The starting design is a 67-residue minibinder that lays two helices across a surface made mostly of loops. Its target is an endonuclease/exonuclease/phosphatase family protein from Varibaculum, possibly a single domain of it.

Target sequence: MQIISANLQHGTPASGAAKFQDCWQVIAQQFLDYHPDAICLQEVDFYQARSGFVDQARALAAALTQISGQTWQYRFLSFFAGQTLLGLRLPVSLPSDILGKSRNPFRADRPLLGGYGVGVLTPHPVRRWVSAKLGSAAPRIKISSPDPRAWKFYGGQTRSVLGAEIVTSQGRFLVGSTHLELGVDTAKRQLIRSWQGLSLLAGKATPLLVGDMNLRPEVSCSLYPYLSFASAPTFPADQPRSCIDQLFTPPTCQVSQVDTIEMPISDHRALFVAVQA

Starting design: SKEELKKDHIKIFIAMLKGLAKAFKQYIKSYREEGATEEDIELYKKAYKIYIKQMIDNLKGILKKID

Predicted structure:
């Protein structure tokens, strides 16, 4: 079972990288070289002005499909509806199933003209898509520049874990993607909710939780010392020293390989993990 | 300066509005391809207009604070 976790930084070119238009093809090839069963994304933009109004999860899925010749299924869940500029972030609702029949323009899977969140992509048939809410901190904006595109937004988001139940040659897995908030106490509570939610939803499937935990390993591992764990230095991408991109799974799965992938985008390297059921 | 800061906000806002108008056309086209009904499209068009008005009101508030 091969998993990639990638914080895309909404497609921001890496330092010194060429302009982004062809980066989905390059990233897709980099990922396919690892033969992943699932790719879990964080910091994914959906029609955001800062990233050129691209449906980024769809763009990567299309590139993976084109290069591999195999259809890649994907889903995206936003943490809010709207644009990041001028502080217009509206609450979202999770569907009654993950991609429910709601016509609501504030649904998390197709938010009103703009979103930012997580994705899961897989070449395998998906039995079901699931999600769970994690809560959030109060909203805050850090203004570091007169350019509003550089402003950072904290809290005020409907944080969630997005999961896909897939069947592989090694069994049935519920693979979850998440992105925890900054702030250690909030991130710890969200990690607990992510794992408990994913584990409850897994039923007979084996839960695999990956993402940007925004926690040091000694903090996150102290919450789940008997789970199998994987991480590597992924941040910052040019001189990696922080292991904030992490995998958790039951101890019945053993981590057999960990690697990192330096992408033409993002301030993170992608995390690759192979597990043996 | 205050004048330069206001000009930067207006310039970015105008560029975003132009981009949103183009992006909204593609968003609606994509939604129709996913099987959206004309009732769904009309709901999204109505919500889009309200959203744009709210963005304009937010810009006015920011410009007032700069003054």
């Amino acid at each position: 079972m091969q998993i990639i976790s990638a914080n895309l930084q909404h497609g921001t070119p890496a330092s010194g990288a060429a302009k982004f238009q062809d980066c989905w093809q390059v990233i897709a090839q980099q990922f396919l070289d690892y033969h992943p069963d699932a790719i879990c994304l964080q910091e994914v933009d959906f029609y955001q002005a800062r990233s050129g109004f691209v449906d980024q999860a769809r763009a990567l899925a299309a590139a993976l499909t084109q290069i591999s010749g195999q259809t890649w299924q994907y889903r995206f869940l936003s943490f809010f509806a709207g644009q990041t500029l001028l502080g217009l972030r509206l609450p979202v609702s999770l569907p009654s199933d993950i991609l429910g029949k709601s016509r609501n323009p504030f649904r998390a899977d197709r938010p009103l003209l703009g979103g930012y969140g997580v994705g899961v992509l897989t070449p395998h048939p998906v039995r079901r898509w699931v999600s769970a809410k994690l809560g959030s901190a109060a909203p805050r904006i850090k203004i570091s520049s007169p350019d509003p595109r550089a402003w950072k937004f904290y809290g005020g988001q409907t944080r969630s874990v997005l999961g896909a139940e897939i069947v592989t040659s090694q069994g049935r897995f519920l693979v979850g993607s998440t992105h925890l908030e900054l702030g250690v106490d909030t991130a710890k509570r969200q990690l607990i909710r992510s794992w408990q939610g994913l584990s409850l939803l897994a039923g007979k499937a084996t839960p695999l939780l990956v993402g940007d935990m925004n926690l040091r390993p000694e903090v996150s591992c102290s919450l789940y010392p008997y789970l199998s764990f994987a991480s590597a230095p992924t941040f910052p991408a040019d001189q990696p020293r922080s292991c904030i991109d992490q995998l958790f799974t039951p101890p019945t799965c053993q981590v057999s390989q960990v690697d990192t992938i330096e992408m033409p985008i993002s301030d993170h390297r992608a995390l690759f993990v192979a597990v043996q059921a | 300066s205050k004048e330069e800061l206001k000009k930067d906000h207006i310039k970015i806002f105008i560029a975003m509005l132009k981009g949103l108008a183009k992006a909204f056309k593609q968003y609606i086209k994509s939604y129709r391809e996913e099987g959206a009904t004309e009732e769904d499209i009309e709901l999204y068009k109505k919500a889009y207009k309200i959203y744009i008005k709210q963005m304009i009101d937010n810009l006015k508030g920011i410009l007032k604070k700069i003054d």

All structures and outcomes here are computed predictions, not measurements.

On the binder's first helix, Met16, Leu20 and Ala23 meet a largely nonpolar stretch that includes target Phe53, Leu86 and Leu113, while binder Tyr27, Ser30, Tyr31 and Glu34 gather around target Arg110. On the second helix, Glu39 and Asp40 pair with target Arg103, and binder Tyr51, Gln54 and Met55 rest against target Leu88. Each variant is made from the working design, meaning the best one so far.

The p.His9Glu variant, modelled with the target, is seemingly a far weaker binder. His9, on the first helix, only grazes target Pro146, Pro148 and Trp151, and with glutamate there the binder has no reliable placement. A negative charge may be unwelcome beside these nonpolar rings. The starting design stays.

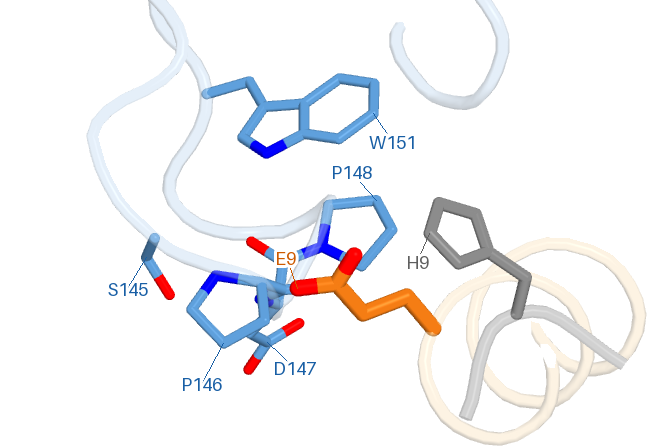
The p.His9Glu change, overlaid on the earlier pose near target Pro146, Pro148 and Trp151, with the old side chain gray, the new one orange and target residues blue. Dashes in these pictures mark polar contacts in a single prediction; the text counts only contacts that most of the models share.

With p.Gly19Trp + p.Leu20Tyr + p.Glu39Asp + p.Tyr44Ile, the prediction is much worse binding. Binder Leu20 sits against target Phe53, Gln83 and Leu113, with binder Gly19 alongside, so two large rings may crowd this spot. The other changes alter residues that meet target Arg103 and Pro105. No trustworthy pose emerges to separate these effects, and the set is dropped.

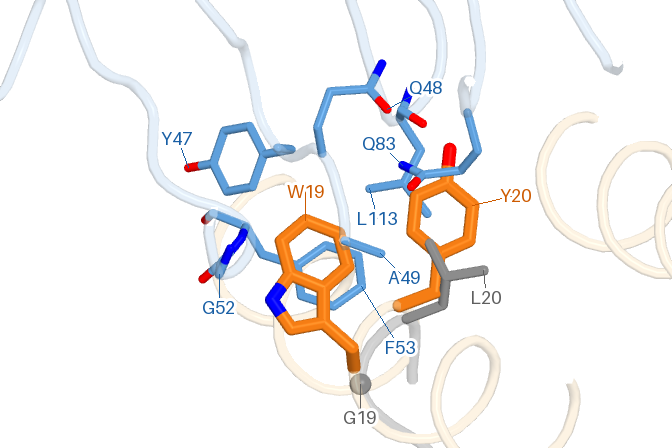
The p.Leu20Tyr and p.Gly19Trp changes, overlaid on the earlier pose near target Phe53, Gln83 and Leu113.

Relative to the working design, p.Ile12Val + p.Gln26Asp + p.Tyr44Phe + p.Gln54Leu weakens the predicted association. Beforehand, binder Ile12 touches target Pro148, binder Gln26 brushes target Tyr47, and binder Tyr44 and Gln54 lean on target Pro105 and Leu88, respectively. The new arrangement is uncertain, so the contacts do not explain the decline. These changes are left behind.

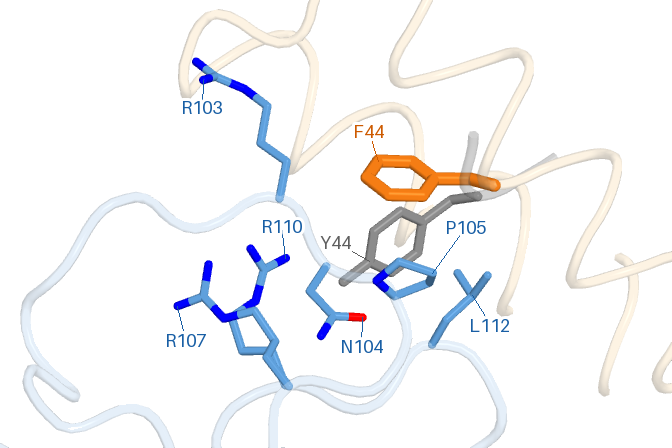
The p.Tyr44Phe change beside target Arg103, Pro105 and Leu112.

What p.Ser30Glu + p.Tyr51Leu does to predicted binding is improve it greatly. On the first helix, Ser30 offers a hydrogen bond to target Arg110. The longer, charged Glu30 forms salt bridges with target Arg58 and Arg110 and a hydrogen bond with target Tyr47, which plausibly outweighs the like charge of nearby target Asp55.

On the second helix, Leu51 gives up the tyrosine's hydrogen bonds to the backbone of target Gln83 and Leu88 and nestles among target Leu90, Phe106, Leu112 and Leu113, natural partners for a nonpolar side chain. Neither change can be credited alone, and both enter the working design.

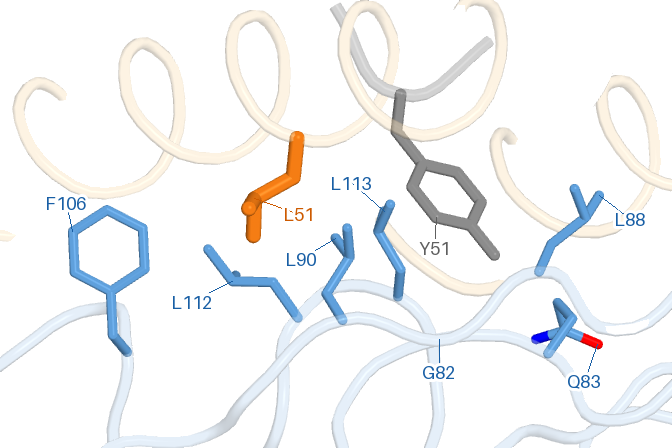
The p.Tyr51Leu change among target Gln83, Leu88, Leu90, Phe106, Leu112 and Leu113.

Modelled in complex, p.Ile12Phe + p.Phe24Leu + p.Glu30Ile + p.Asp40Pro appears to be a far weaker binder. Binder Ile12 now lies against target Leu85 and Leu86, and binder Phe24 against target Leu112, and both are resized. The variant also removes acids that pair with target Arg58, Arg110 and Arg103, and puts a helix-breaking proline in the second helix. Any of these could explain its lack of a dependable pose, and none is kept.

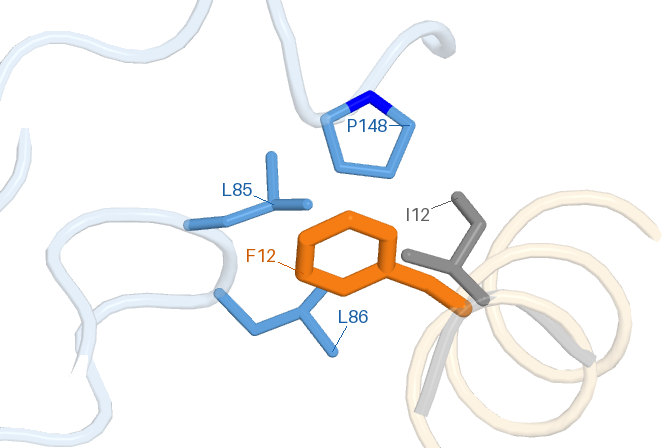
The p.Ile12Phe change, overlaid on the earlier pose near target Leu85, Leu86 and Pro148.

For p.Gln26Met + p.Glu30Ile + p.Tyr31Asp + p.Glu33Asp, the computed verdict is much worse binding. Binder Gln26 and Tyr31 only skim the target, and binder Glu33 makes no lasting contact. That leaves the loss of binder Glu30 and its salt bridges as the likeliest cause, though the change is not isolated and the complex is poorly defined. The working design stands.

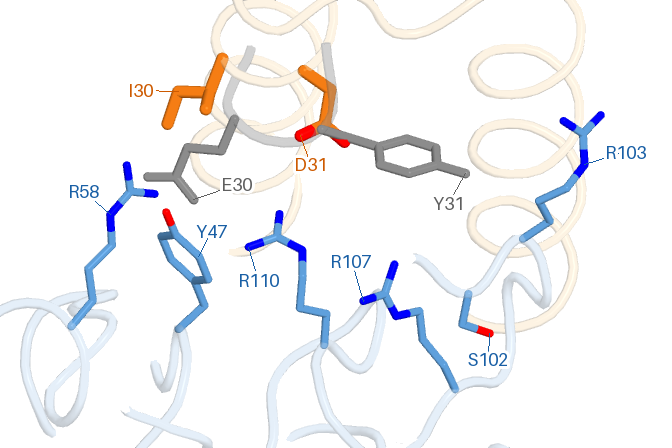
The p.Glu30Ile and p.Tyr31Asp changes, overlaid on the earlier pose near target Tyr47, Arg58, Arg107 and Arg110.

Compared with the working design, p.Met16Trp + p.Gly19Val + p.Tyr48Val + p.Asn58Trp sharply weakens the modelled association. The binder's flexible Met16 fits against target Ala49, Gln83 and Leu86, and its Tyr48 covers target Leu113. Its Gly19 and Asn58 lie just within reach of target Phe53 and Leu88. Added bulk at three sites and lost coverage at position 48 may spoil the fit, but there is no firm pose to check. The variant is set aside.

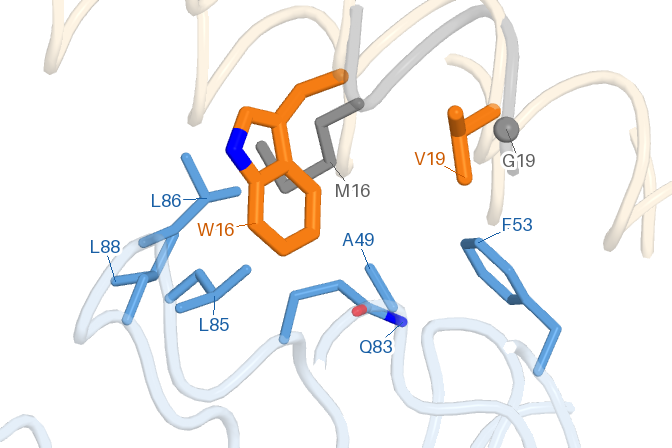
The p.Met16Trp and p.Gly19Val changes beside target Ala49, Phe53, Gln83 and Leu86.

The effect of p.Ile12Val + p.Tyr27Phe on expected binding is to reduce it greatly. Binder Tyr27 lies against target Phe46, Arg110 and Leu112 and hydrogen-bonds to that arginine's backbone. Phenylalanine keeps the ring but lacks the hydroxyl, while valine at position 12 offers less surface to target Leu85 and Leu86. Either small loss may matter; the variant cannot be placed with confidence and is not kept.

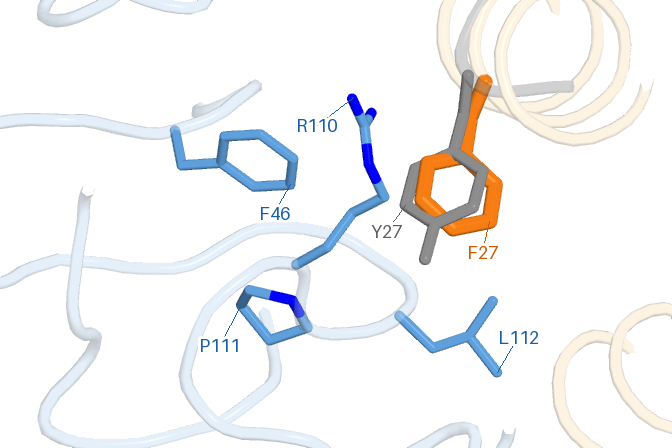
The p.Tyr27Phe change beside target Phe46, Arg110, Pro111 and Leu112.

The p.Leu5Ser + p.Ile52Leu + p.Gln54Phe + p.Met55Lys variant, as modelled, looks like a far weaker binder. Binder Leu5 and Gln54 are marginal contacts, but binder Ile52 and Met55 both press on target Leu113, and the methionine also meets target Leu88. Placing a charged lysine among leucines is probably costly, although the new pose is unresolved. Nothing carries forward.

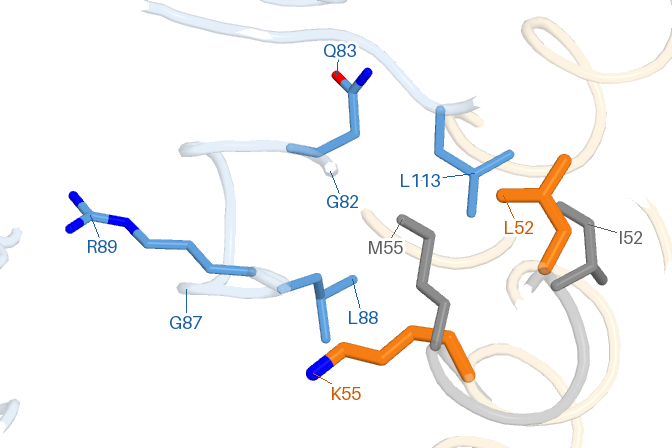
The p.Met55Lys and p.Ile52Leu changes, overlaid on the earlier pose near target Leu88 and Leu113.

With p.Ala23Glu + p.Asn58Glu, the design is predicted to bind much worse. The binder's small Ala23 tucks against target Tyr47 and Phe53, whereas its Asn58 hardly reaches target Leu88. Glutamate may be too long and too polar for the space by those rings. No convincing complex forms, and the pair is dropped.

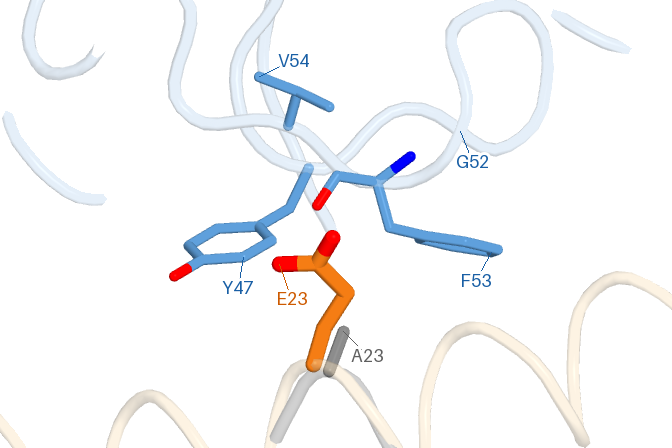
The p.Ala23Glu change, overlaid on the earlier pose near target Tyr47 and Phe53.

Relative to the working design, p.Asp40Glu + p.Ala47Val + p.Leu51Val + p.Met55Leu weakens the computed association. All four lie on the second helix. Val47 gains contact with target Phe106 and Leu112, but binder Val51 loses target Leu90 and Leu112, and binder Leu55 loses target Leu113. Salt bridges from binder positions 40 and 30 to target Arg103 and Arg110, respectively, also disappear. The losses seem to outweigh the gains, and the working design stays.

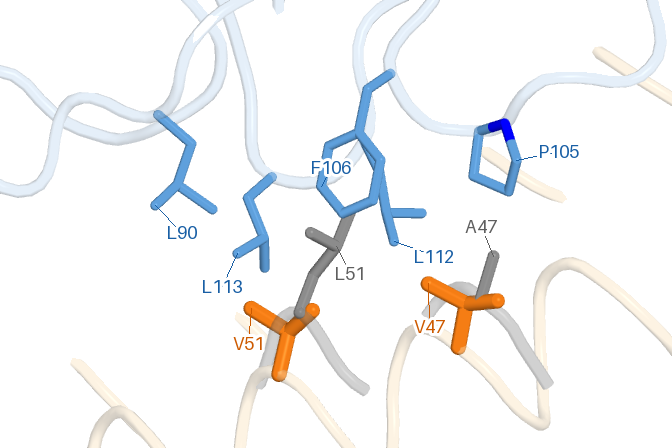
The p.Leu51Val and p.Ala47Val changes among target Leu90, Pro105, Phe106, Leu112 and Leu113.

What p.Glu33Ile + p.Gln54Val does to predicted binding is reduce it steeply. Binder position 33 has no stable contact either way, and binder Val54 trades a glancing touch on target Leu90 for packing against target Leu88. The contacts do not explain the result, though both new residues are beta-branched and may suit a helix less well. Neither is kept.

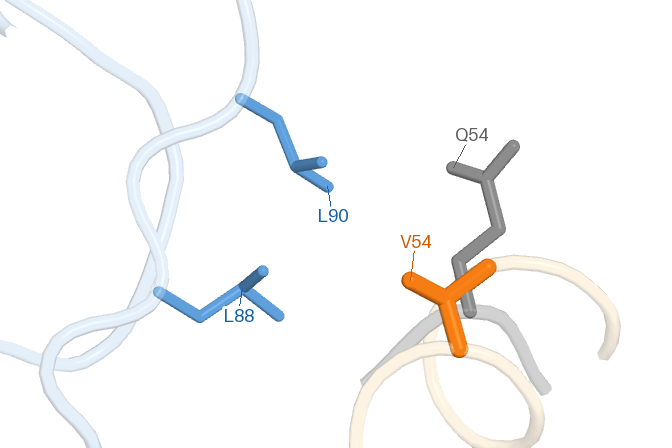
The p.Gln54Val change beside target Leu88 and Leu90.

The p.Leu59Phe variant, modelled with the target, is seemingly a stronger binder. Leu59, late in the second helix, only brushes target Leu86 and Leu88, while phenylalanine settles against Leu86. The larger ring probably closes a gap on this nonpolar loop. As a lone change it earns the credit, and it joins the working design.

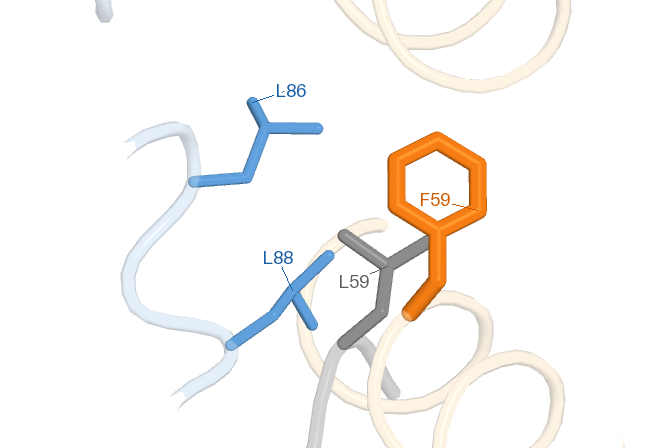
The p.Leu59Phe change beside target Leu86 and Leu88.

For p.His9Leu + p.Tyr31Glu + p.Tyr44Ile + p.Leu51Tyr, the prediction is better binding. Binder Glu31 replaces a hydrogen bond to the backbone of target Ser102 with salt bridges to target Arg107 and Arg110, a good charge match. The restored binder Tyr51 now sits among target Ala81, Leu90, Phe106 and Leu113 and hydrogen-bonds to the backbone of target Pro91.

Meanwhile, binder Leu9 loses target Pro148 and scarcely meets target Leu86, and binder Ile44 gives up hydrogen bonds to the backbone of target Ser102 and Asn104. The gains at positions 31 and 51 may compensate, but their shares are unknown. All four changes carry forward.

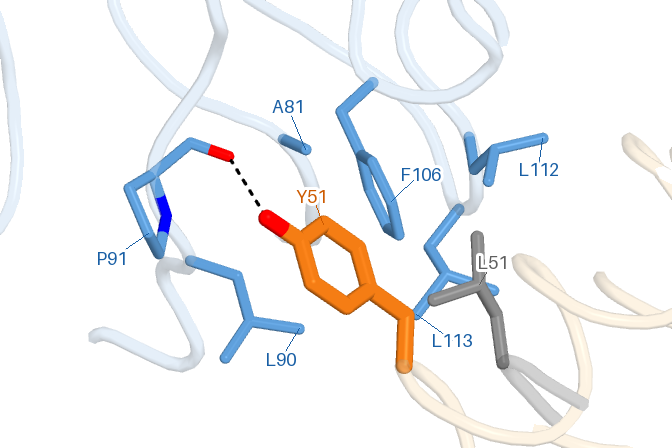
The p.Leu51Tyr change among target Ala81, Leu90, Pro91, Phe106 and Leu113.

The best design overall, predicted to bind far better than the start, carries p.His9Leu + p.Ser30Glu + p.Tyr31Glu + p.Tyr44Ile + p.Leu59Phe.

Final design: SKEELKKDLIKIFIAMLKGLAKAFKQYIKEEREEGATEEDIELIKKAYKIYIKQMIDNFKGILKKID

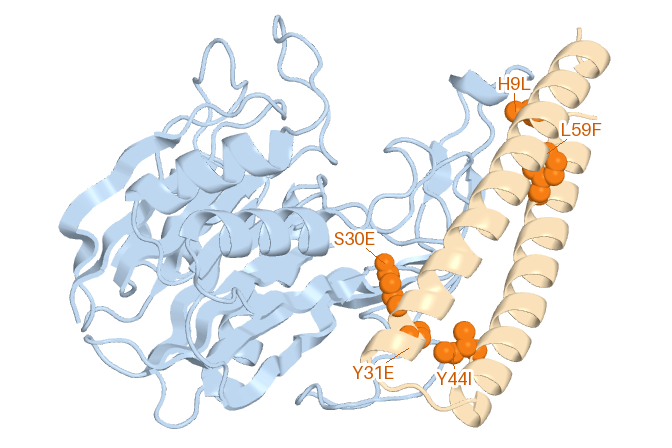
The final complex, with the target pale blue, the binder pale orange and side chains that differ from the start as orange spheres.

Against this target, the predictions favor acidic side chains at binder positions 30, 31 and 40, facing the arginines at target positions 58, 103, 107 and 110, with binder Tyr27 bonding to the backbone of target Arg110. They also favor broad nonpolar coverage of the target loops: binder Met16 and Leu20 on the first helix, a small Ala23 against target Tyr47 and Phe53, and binder Tyr48, Ile52 and Met55 around target Leu113. Binder position 51 accommodates leucine or tyrosine, and position 59 does better with phenylalanine against target Leu86.

The predictions disfavor glutamate at binder position 9. More tentatively, since these changes come in groups, they argue against charge at positions 23 and 55, extra bulk at 16, 19 and 20, proline within a helix, and loss of the binder's Glu30 charge or Tyr27 hydroxyl.